Minibinder designs against citrate lyase holo-[acyl-carrier protein] synthase

Target, the Companilactobacillus enzyme or possibly one domain of it: MVNVFSEGFSQNAEQIKKSKRTRLEEENFLIDEIPENCALVSITMTIPGPIKNNRFLSHTFDVVVKDFLSNYNVVKEILWDITTGPEAFIIIEKDPGVLKEEAIKYESDKPLGAIFDINVFTVEGDSVDPITRKELGVPEKKCMICDNTKKECVTNQTHSDEEFRQFIDKLINDNIDF

Starting design, a 73-residue minibinder: SKNLTPEEKKILAKLREKVYEDFSAKNPELFKKYDKAVNFADGIDENPEAKKIWKKFLTGRRKEYKKEAKKVL

Backbone model:
Amino acid sequence: MVNVFSEGFSQNAEQIKKSKRTRLEEENFLIDEIPENCALVSITMTIPGPIKNNRFLSHTFDVVVKDFLSNYNVVKEILWDITTGPEAFIIIEKDPGVLKEEAIKYESDKPLGAIFDINVFTVEGDSVDPITRKELGVPEKKCMICDNTKKECVTNQTHSDEEFRQFIDKLINDNIDF
Amino acid sequence: SKNLTPEEKKILAKLREKVYEDFSAKNPELFKKYDKAVNFADGIDENPEAKKIWKKFLTGRRKEYKKEAKKVL
Repeated sequence: MVNVFSEGFSQNAEQIKKSKRTRLEEENFLIDEIPENCALVSITMTIPGPIKNNRFLSHTFDVVVKDFLSNYNVVKEILWDITTGPEAFIIIEKDPGVLKEEAIKYESDKPLGAIFDINVFTVEGDSVDPITRKELGVPEKKCMICDNTKKECVTNQTHSDEEFRQFIDKLINDNIDF
Repeated sequence: SKNLTPEEKKILAKLREKVYEDFSAKNPELFKKYDKAVNFADGIDENPEAKKIWKKFLTGRRKEYKKEAKKVL
């Protein structure tokens, strides 16, 4: 058992915003590499507070990404192990709508899936579009701690960053041997 | 889908960075809207207007990059 948040470099708001811009840029840039009958997938973790990556989080990310991808034909995989959080960009030979449904199920059914965000994109002309839960008629994503939606808990600040980190620390230690 | 040499990849990476900076400088109001819209990229709240803004900005930059990349290679 480890203290998952005992290591890592604090990230500030501007670093996090830059990482969001860089992610959008990479998703858009990959459009020309997506073959017919393939989907683009972007995977990130939901980690509140200033420590977004370290050897524990990076290892957890690698374990979950490998497990998720084990069911698919992966055409291309790009892995970023960066201080603002591990990120993966994957091109999978699968119908994007079906893949999104399976990603949603993975996020809810697997214990560690609760801290993962698996985004699936279609190509529409000159851009990529994320497939939304609304488009599929699926309920909004739940908070990892309680039965409220993630949106409600973030908007209302129902849980502190410390409460989230304590939950994530226990979740990782319960499911990963370090 | 062309196999690029390491040197060609470096040239294109520098070009991408320069074109992206130039596009932002030439389109300051669109960049400002894009920068604000980026906050919705984490997917917590769906925002169709933010999606339109970042698509417009990102598509514009990628088109400029592709145009300039043809001149270099």

The site centered on a helical stretch of the target running from K17 to D32. There, hydrophobic L24, F29 and I31 lay among basic residues (K17, K20, R21) and acidic ones (E25, E26, D32), with D126, S127 and D129 close by on a loop and strand. The starting binder met this surface with three helices. All structures and binding changes described here were computed, and none was measured at the bench.

Each mutant was made from the best design up to that point, called the template, and compared with it.

1. Introduced into the binder's third helix, L58S gave a predicted affinity that was severely compromised. L58 had rested against the target's L24, E25 and N28, and with serine there the binder could not be placed reliably. A small polar side chain probably could not replace the nonpolar surface that leucine supplied in the middle of the site. The starting design remained the template.

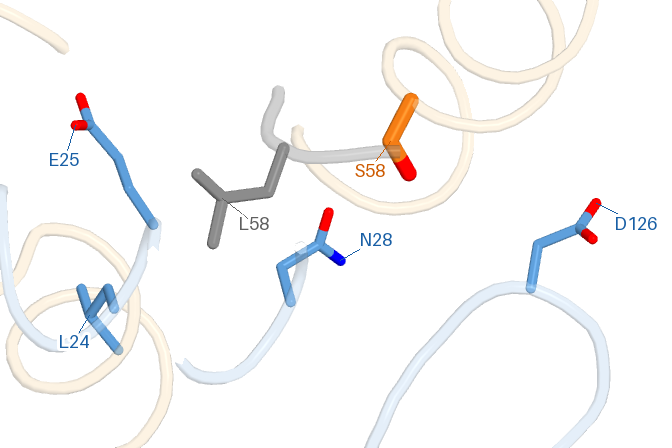
L58S near target L24, E25, N28 and D126, with the mutant laid onto the earlier pose and the old side chain in gray, the new in orange and target residues in blue. Each close-up shows one of several predicted models, with close polar atoms joined by dashes; the text goes by what most predictions agree on, which may be fewer bonds.

2. D45E, in the loop between the binder's second and third helices, was predicted to favor binding. Neither the aspartate nor the glutamate held a steady contact with the target. The edit kept the charge and lengthened the side chain by one carbon, but the contacts did not explain the gain. This mutant became the template.

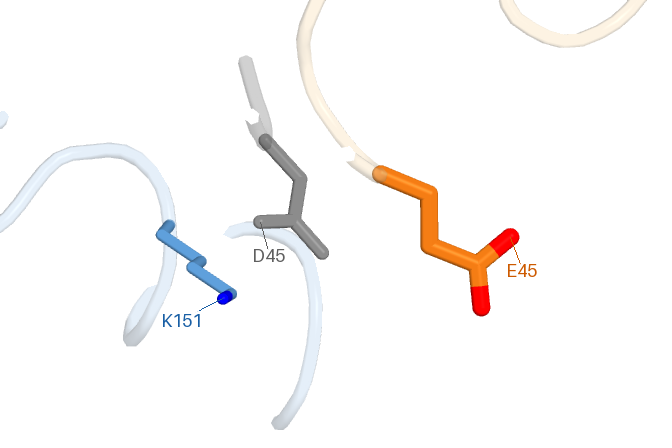
D45E shown with target K151.

3. Compared with the template, K51N came out far worse in predicted binding. K51, in the third helix, had only grazed the target's P130, yet the asparagine mutant had no dependable placement on the target. So faint a contact did not account for the size of the loss. Asparagine is often unfavorable within helices, so an effect on the binder's own shape was possible. The edit was dropped.

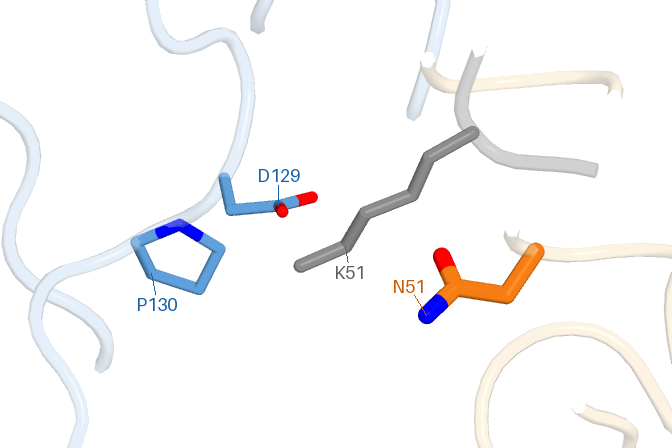
K51N shown with target D129 and P130.

4. The K66E mutant was set against the template, and its computed binding was inferior. K66, in the third helix, had lain against the target's D32 and formed a salt bridge with it. Glutamate put a negative charge beside that same acid, most likely turning attraction into repulsion. Lysine was retained.

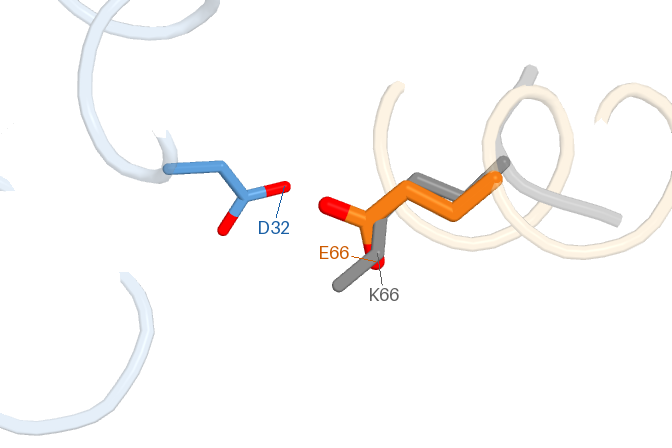
K66E shown with target D32.

5. Once K63Y was introduced, the design became a much weaker binder in the prediction. K63, also in the third helix, had touched the target's loop residue D126 and paired with its charge. Tyrosine is bulky and neutral and could not make that salt bridge. The mutant's position on the target was too uncertain to tell whether lost charge or added bulk mattered more, and the template stayed as it was.

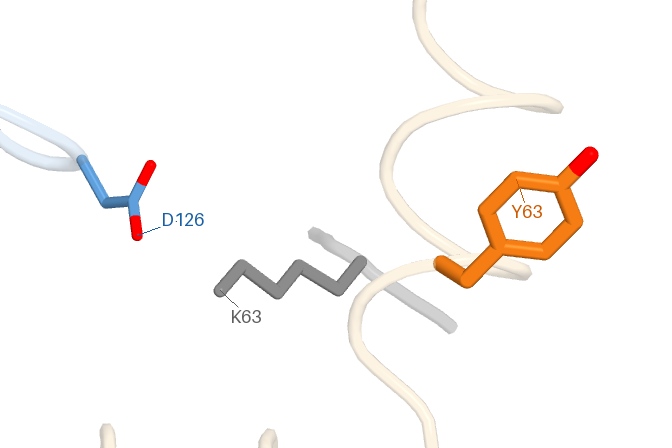
K63Y beside target D126, with the mutant laid onto the earlier pose.

6. Applied to the template, R61M strongly favored modelled binding. R61, in the third helix, had formed a salt bridge with the target's E25, whereas methionine settled against both E25 and F29. A flexible nonpolar side chain plausibly suited the neighborhood of that aromatic ring better than a charged one did.

    Contacts changed elsewhere too. In the binder's first helix, E17 gained a salt bridge to target R21, while coming close to the like charge of target E25, and Y20 came to rest on R21. Binder D35 lost its own bridge to R21, and binder T59 and R62 lost hydrogen bonds to the target's D126 backbone and N28, respectively. The benefit may therefore have come partly from this wider adjustment. R61M was carried forward.

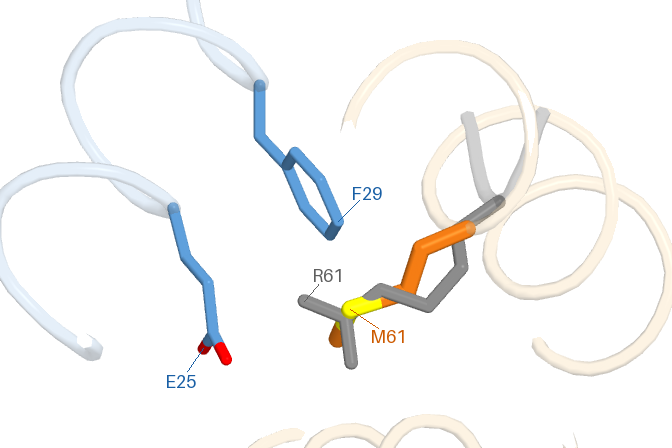
R61M shown with target E25 and F29.

7. Placed in the first helix, E17A lowered the expected affinity. Alanine made no lasting target contact, so the edit removed both the salt bridge to target R21 and the unfavorable approach to target E25. Binder M61 also lost touch with E25, although binder N39 and D42 picked up contacts with target K17 and R23. The attraction to R21 was apparently worth more than the nearby repulsion cost, and E17 was kept.

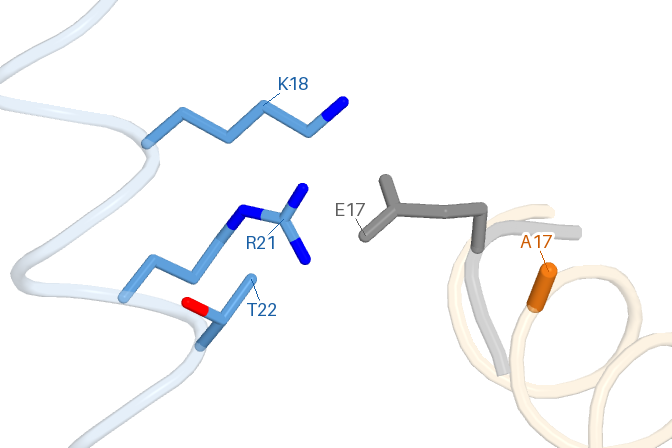
E17A shown with target K18, R21 and T22.

8. N39D, in the binder's second helix, had a roughly neutral influence on predicted binding. Aspartate preserved the backbone hydrogen bond that asparagine had made with target K20 and added a salt bridge to target K17. That lysine was already paired with binder D35, which may be why another acid added little. The template was unchanged.

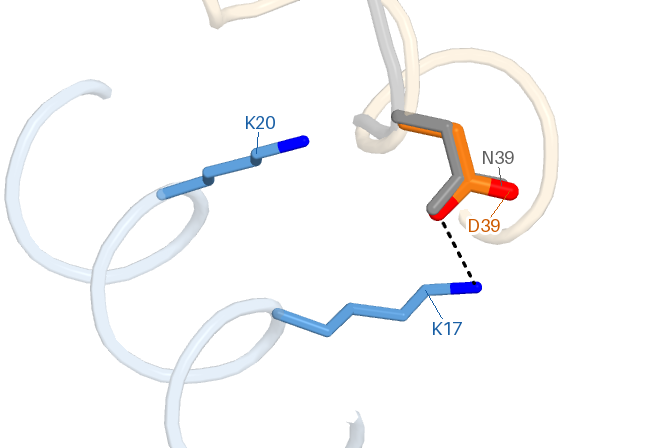
N39D shown with target K17 and K20.

9. With the template as reference, D35L was computed to bind worse. D35, in the second helix, had held target K17 through a salt bridge and a backbone hydrogen bond. Leucine made neither and leaned on target R21. Binder E17 and Y20 lost their contacts with R21, while Y20 and binder Y34 formed hydrogen bonds to target E25. This basic end of the site seemed to suit an acid better than a hydrophobic side chain, and the edit was set aside.

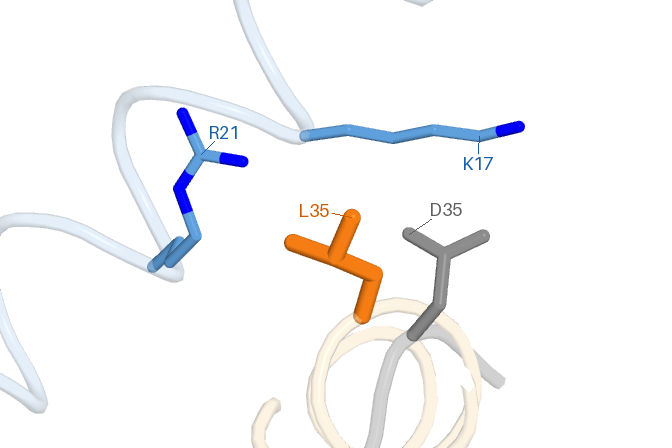
D35L shown with target K17 and R21.

10. The R62I mutant proved inferior to the template in modelled binding. R62, in the third helix, had stretched along target F29 and I31 and hydrogen-bonded to the backbone of target D126. The shorter isoleucine reached only N28 and F29, and binder A41 came away from target K20 and L24. Arginine probably fitted because it combines a long nonpolar stem with a hydrogen-bonding tip. It stayed in the template.

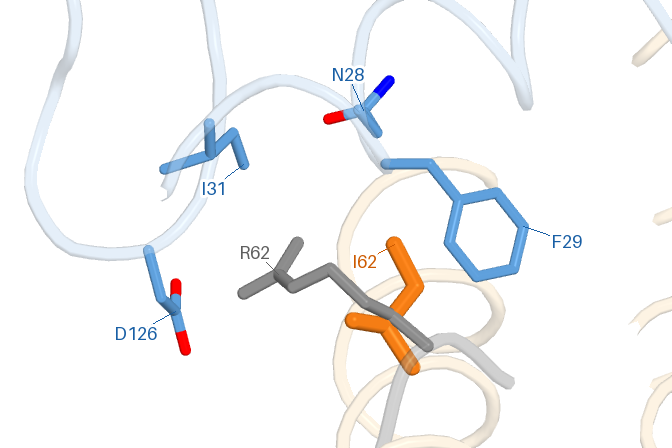
R62I shown with target N28, F29, I31 and D126.

11. With R16F in its first helix, the design was predicted to be a far weaker binder. R16 had formed a salt bridge with target E26 and lain against F29. Phenylalanine sat instead on target L24, E25 and N28, and the binder as a whole shifted. Binder K9 took over the contacts with E26 and F29, while the second helix lost contacts with target K17 and R21. This suggested that R16 helped hold the binder in register. The edit was not kept.

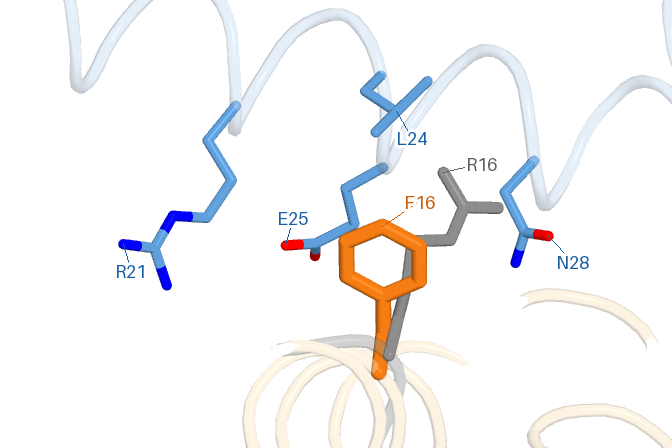
R16F with target R21, L24, E25 and N28, with the old binder laid onto the new pose.

12. Applied together to the template, K14E, N39D, K51P and Y65F favored predicted binding. Position 14, in the first helix, had no steady target contact before or after. D39 kept the backbone hydrogen bond to target K20, and also lay against target K17 and formed a salt bridge with it. In the third helix, P51 rested on target P130 as the lysine had, and F65 covered target F29 as the tyrosine had. In the binder's loop, D42 gained a salt bridge to target R23 and I44 met target N119 and P130, while binder Y34 lost its firm contact with target R21.

    No single edit could be credited, and N39D alone had been neutral. Proline is often tolerated near the start of a helix, which might explain why position 51 accepted it in this combination after faring badly with asparagine. All four edits entered the template.

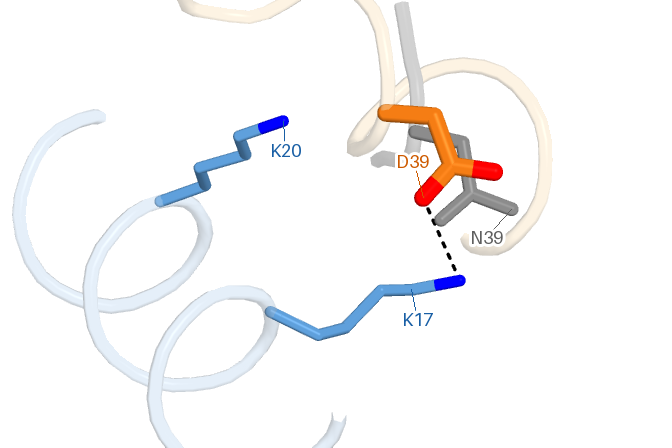
N39D, one of the combined edits, shown with target K17 and K20.

13. Introduced into the first helix, Y20Q sharply reduced the computed affinity. The tyrosine had lain against target R21, while glutamine merely brushed target E25. The salt bridges from binder E17 to target R21 and from binder D42 to target R23 disappeared, although binder D35 now paired with R21. An aromatic ring offers arginine a broad, flat surface, which glutamine presumably could not match. Y20 was retained.

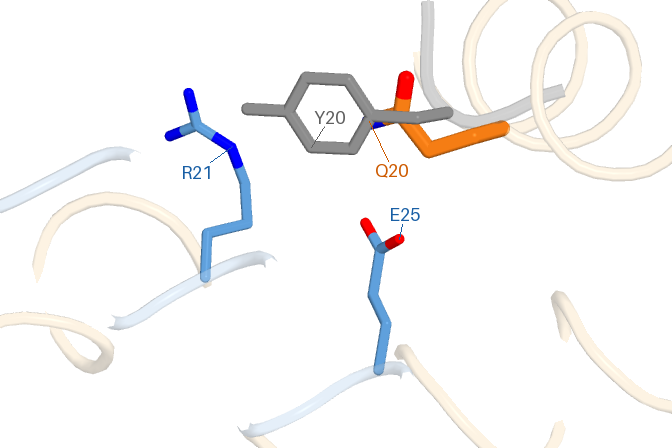
Y20Q shown with target R21 and E25.

14. Y34E, in the second helix, was predicted to disfavor binding. Y34 had made only light contact with target R21 and L24, and glutamate made no steady contact despite the arginine nearby. Binder V38 and I44 also lost contacts with target K17 and N119, respectively. The ring may have supported neighboring binder residues more than it engaged the target. The template kept its tyrosine.

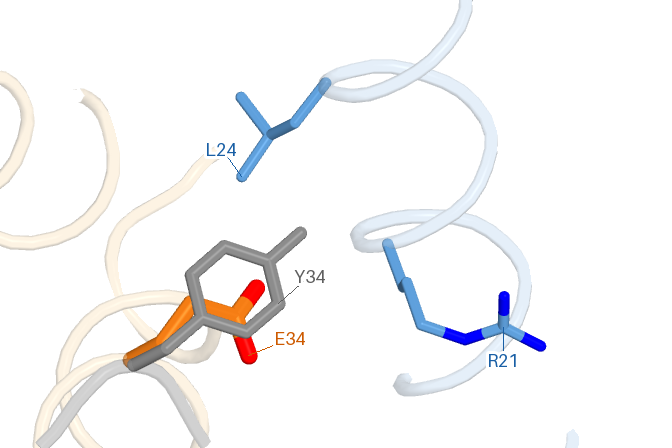
Y34E shown with target R21 and L24.

15. Relative to the template, the reversion E45D was about equivalent in expected binding. By this stage the loop's E45 formed a salt bridge with target K100, touched T132 and R133, and hydrogen-bonded to the R133 backbone. Aspartate lost the T132 contact but kept the others and added a salt bridge to R133, while binder E46 gained contacts with target K150 and K151. Either acid seemed to suit this basic patch, so glutamate's earlier advantage appeared to depend on the surrounding design. E45 stayed.

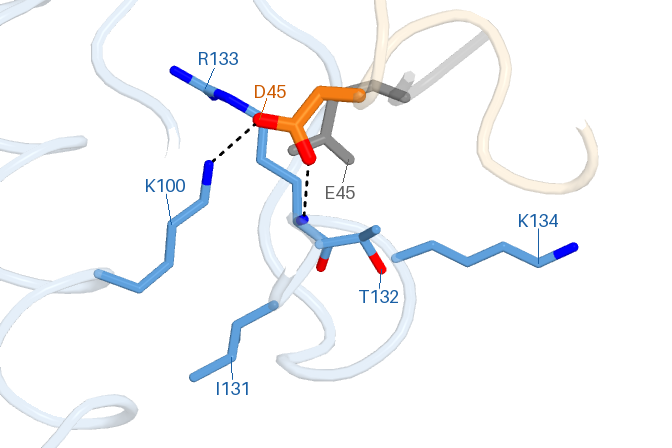
E45D shown with target K100, I131, T132, R133 and K134.

16. Set against the template, the I44Y mutant showed nearly indistinguishable predicted binding. In the loop, I44 had nestled against target N119, F121 and P130. Tyrosine exchanged the F121 contact for one with T132 and added a hydrogen bond to N119, while binder K63 lost its salt bridge to target D126. Gains and losses may have cancelled, and the edit was not adopted.

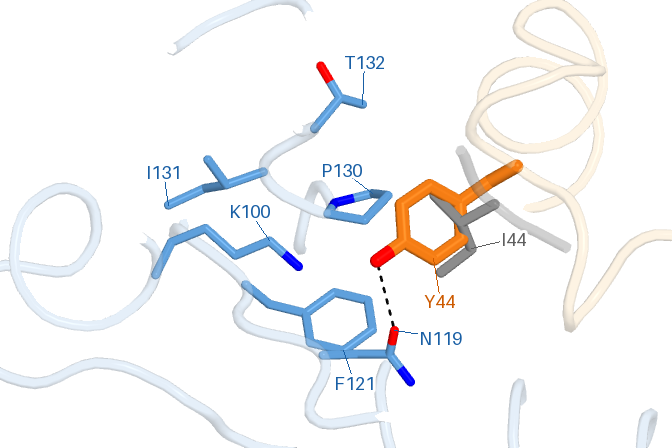
I44Y shown with target K100, N119, F121, P130, I131 and T132.

17. Once Y20H was introduced into the first helix, modelled binding became much weaker. Histidine still touched target R21 and added a hydrogen bond to target E25, but binder I44 lost its contact with target N119 and binder R62 its hydrogen bond to target N28. These changes did not fully explain so large a drop. Together with Y20Q, the result suggested that smaller, more polar side chains were poor substitutes for the tyrosine ring. The edit was dropped.

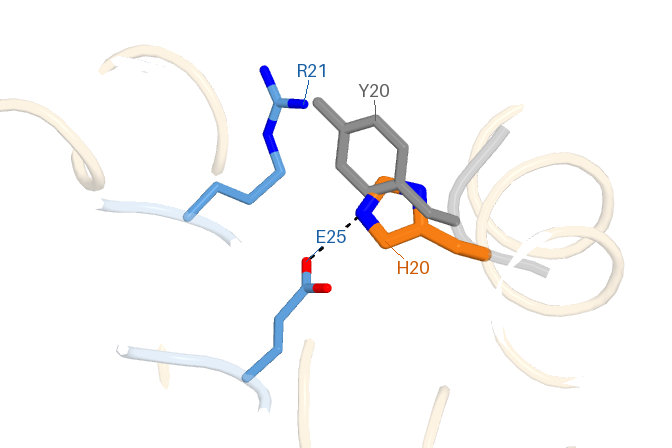
Y20H shown with target R21 and E25.

The best design overall was mutant 12, which differed from the start by K14E, N39D, D45E, K51P, R61M and Y65F. It was predicted to bind far better than the starting design, and its interface was modelled with confidence.

Final design: SKNLTPEEKKILAELREKVYEDFSAKNPELFKKYDKAVDFADGIEENPEAPKIWKKFLTGMRKEFKKEAKKVL

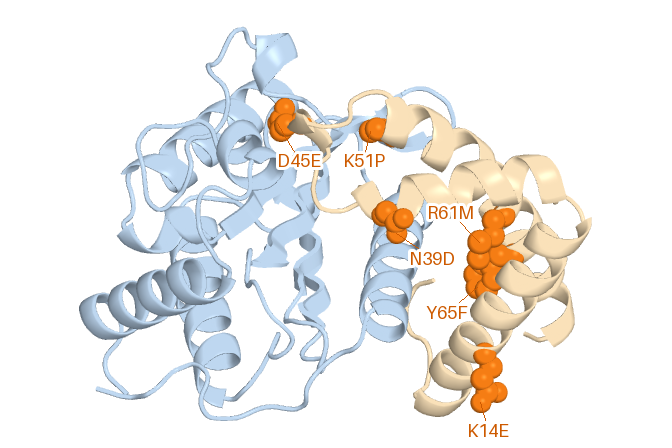
The whole final complex, with the target in pale blue, the binder in pale orange and side chains that differ from the start as orange spheres.

For this target, the predictions favored a nonpolar center flanked by matched charges. At the center, binder L58 and M61 covered target L24, E25, N28 and F29, accompanied by V38, W54 and F65, which were never tested singly. Toward the target's acids, the predictions favored long basic side chains: binder R16 at E25 and E26, R62 and K63 at D126, and K66 at D32. Toward its basic residues they favored acids, with binder E17 at R21 and D35 at K17, along with tyrosine at binder position 20 against R21 and at 34 nearby. The binder's loop was more permissive, accepting either acid at 45 and isoleucine or tyrosine at 44.

The predictions argued against shrinking L58 to a polar residue, replacing either tyrosine with a smaller polar one, putting asparagine at binder position 51, or facing target D32 with an acid. They also disfavored trading the binder's charged contacts for nonpolar or aromatic side chains, except at position 61, where methionine could reach target F29.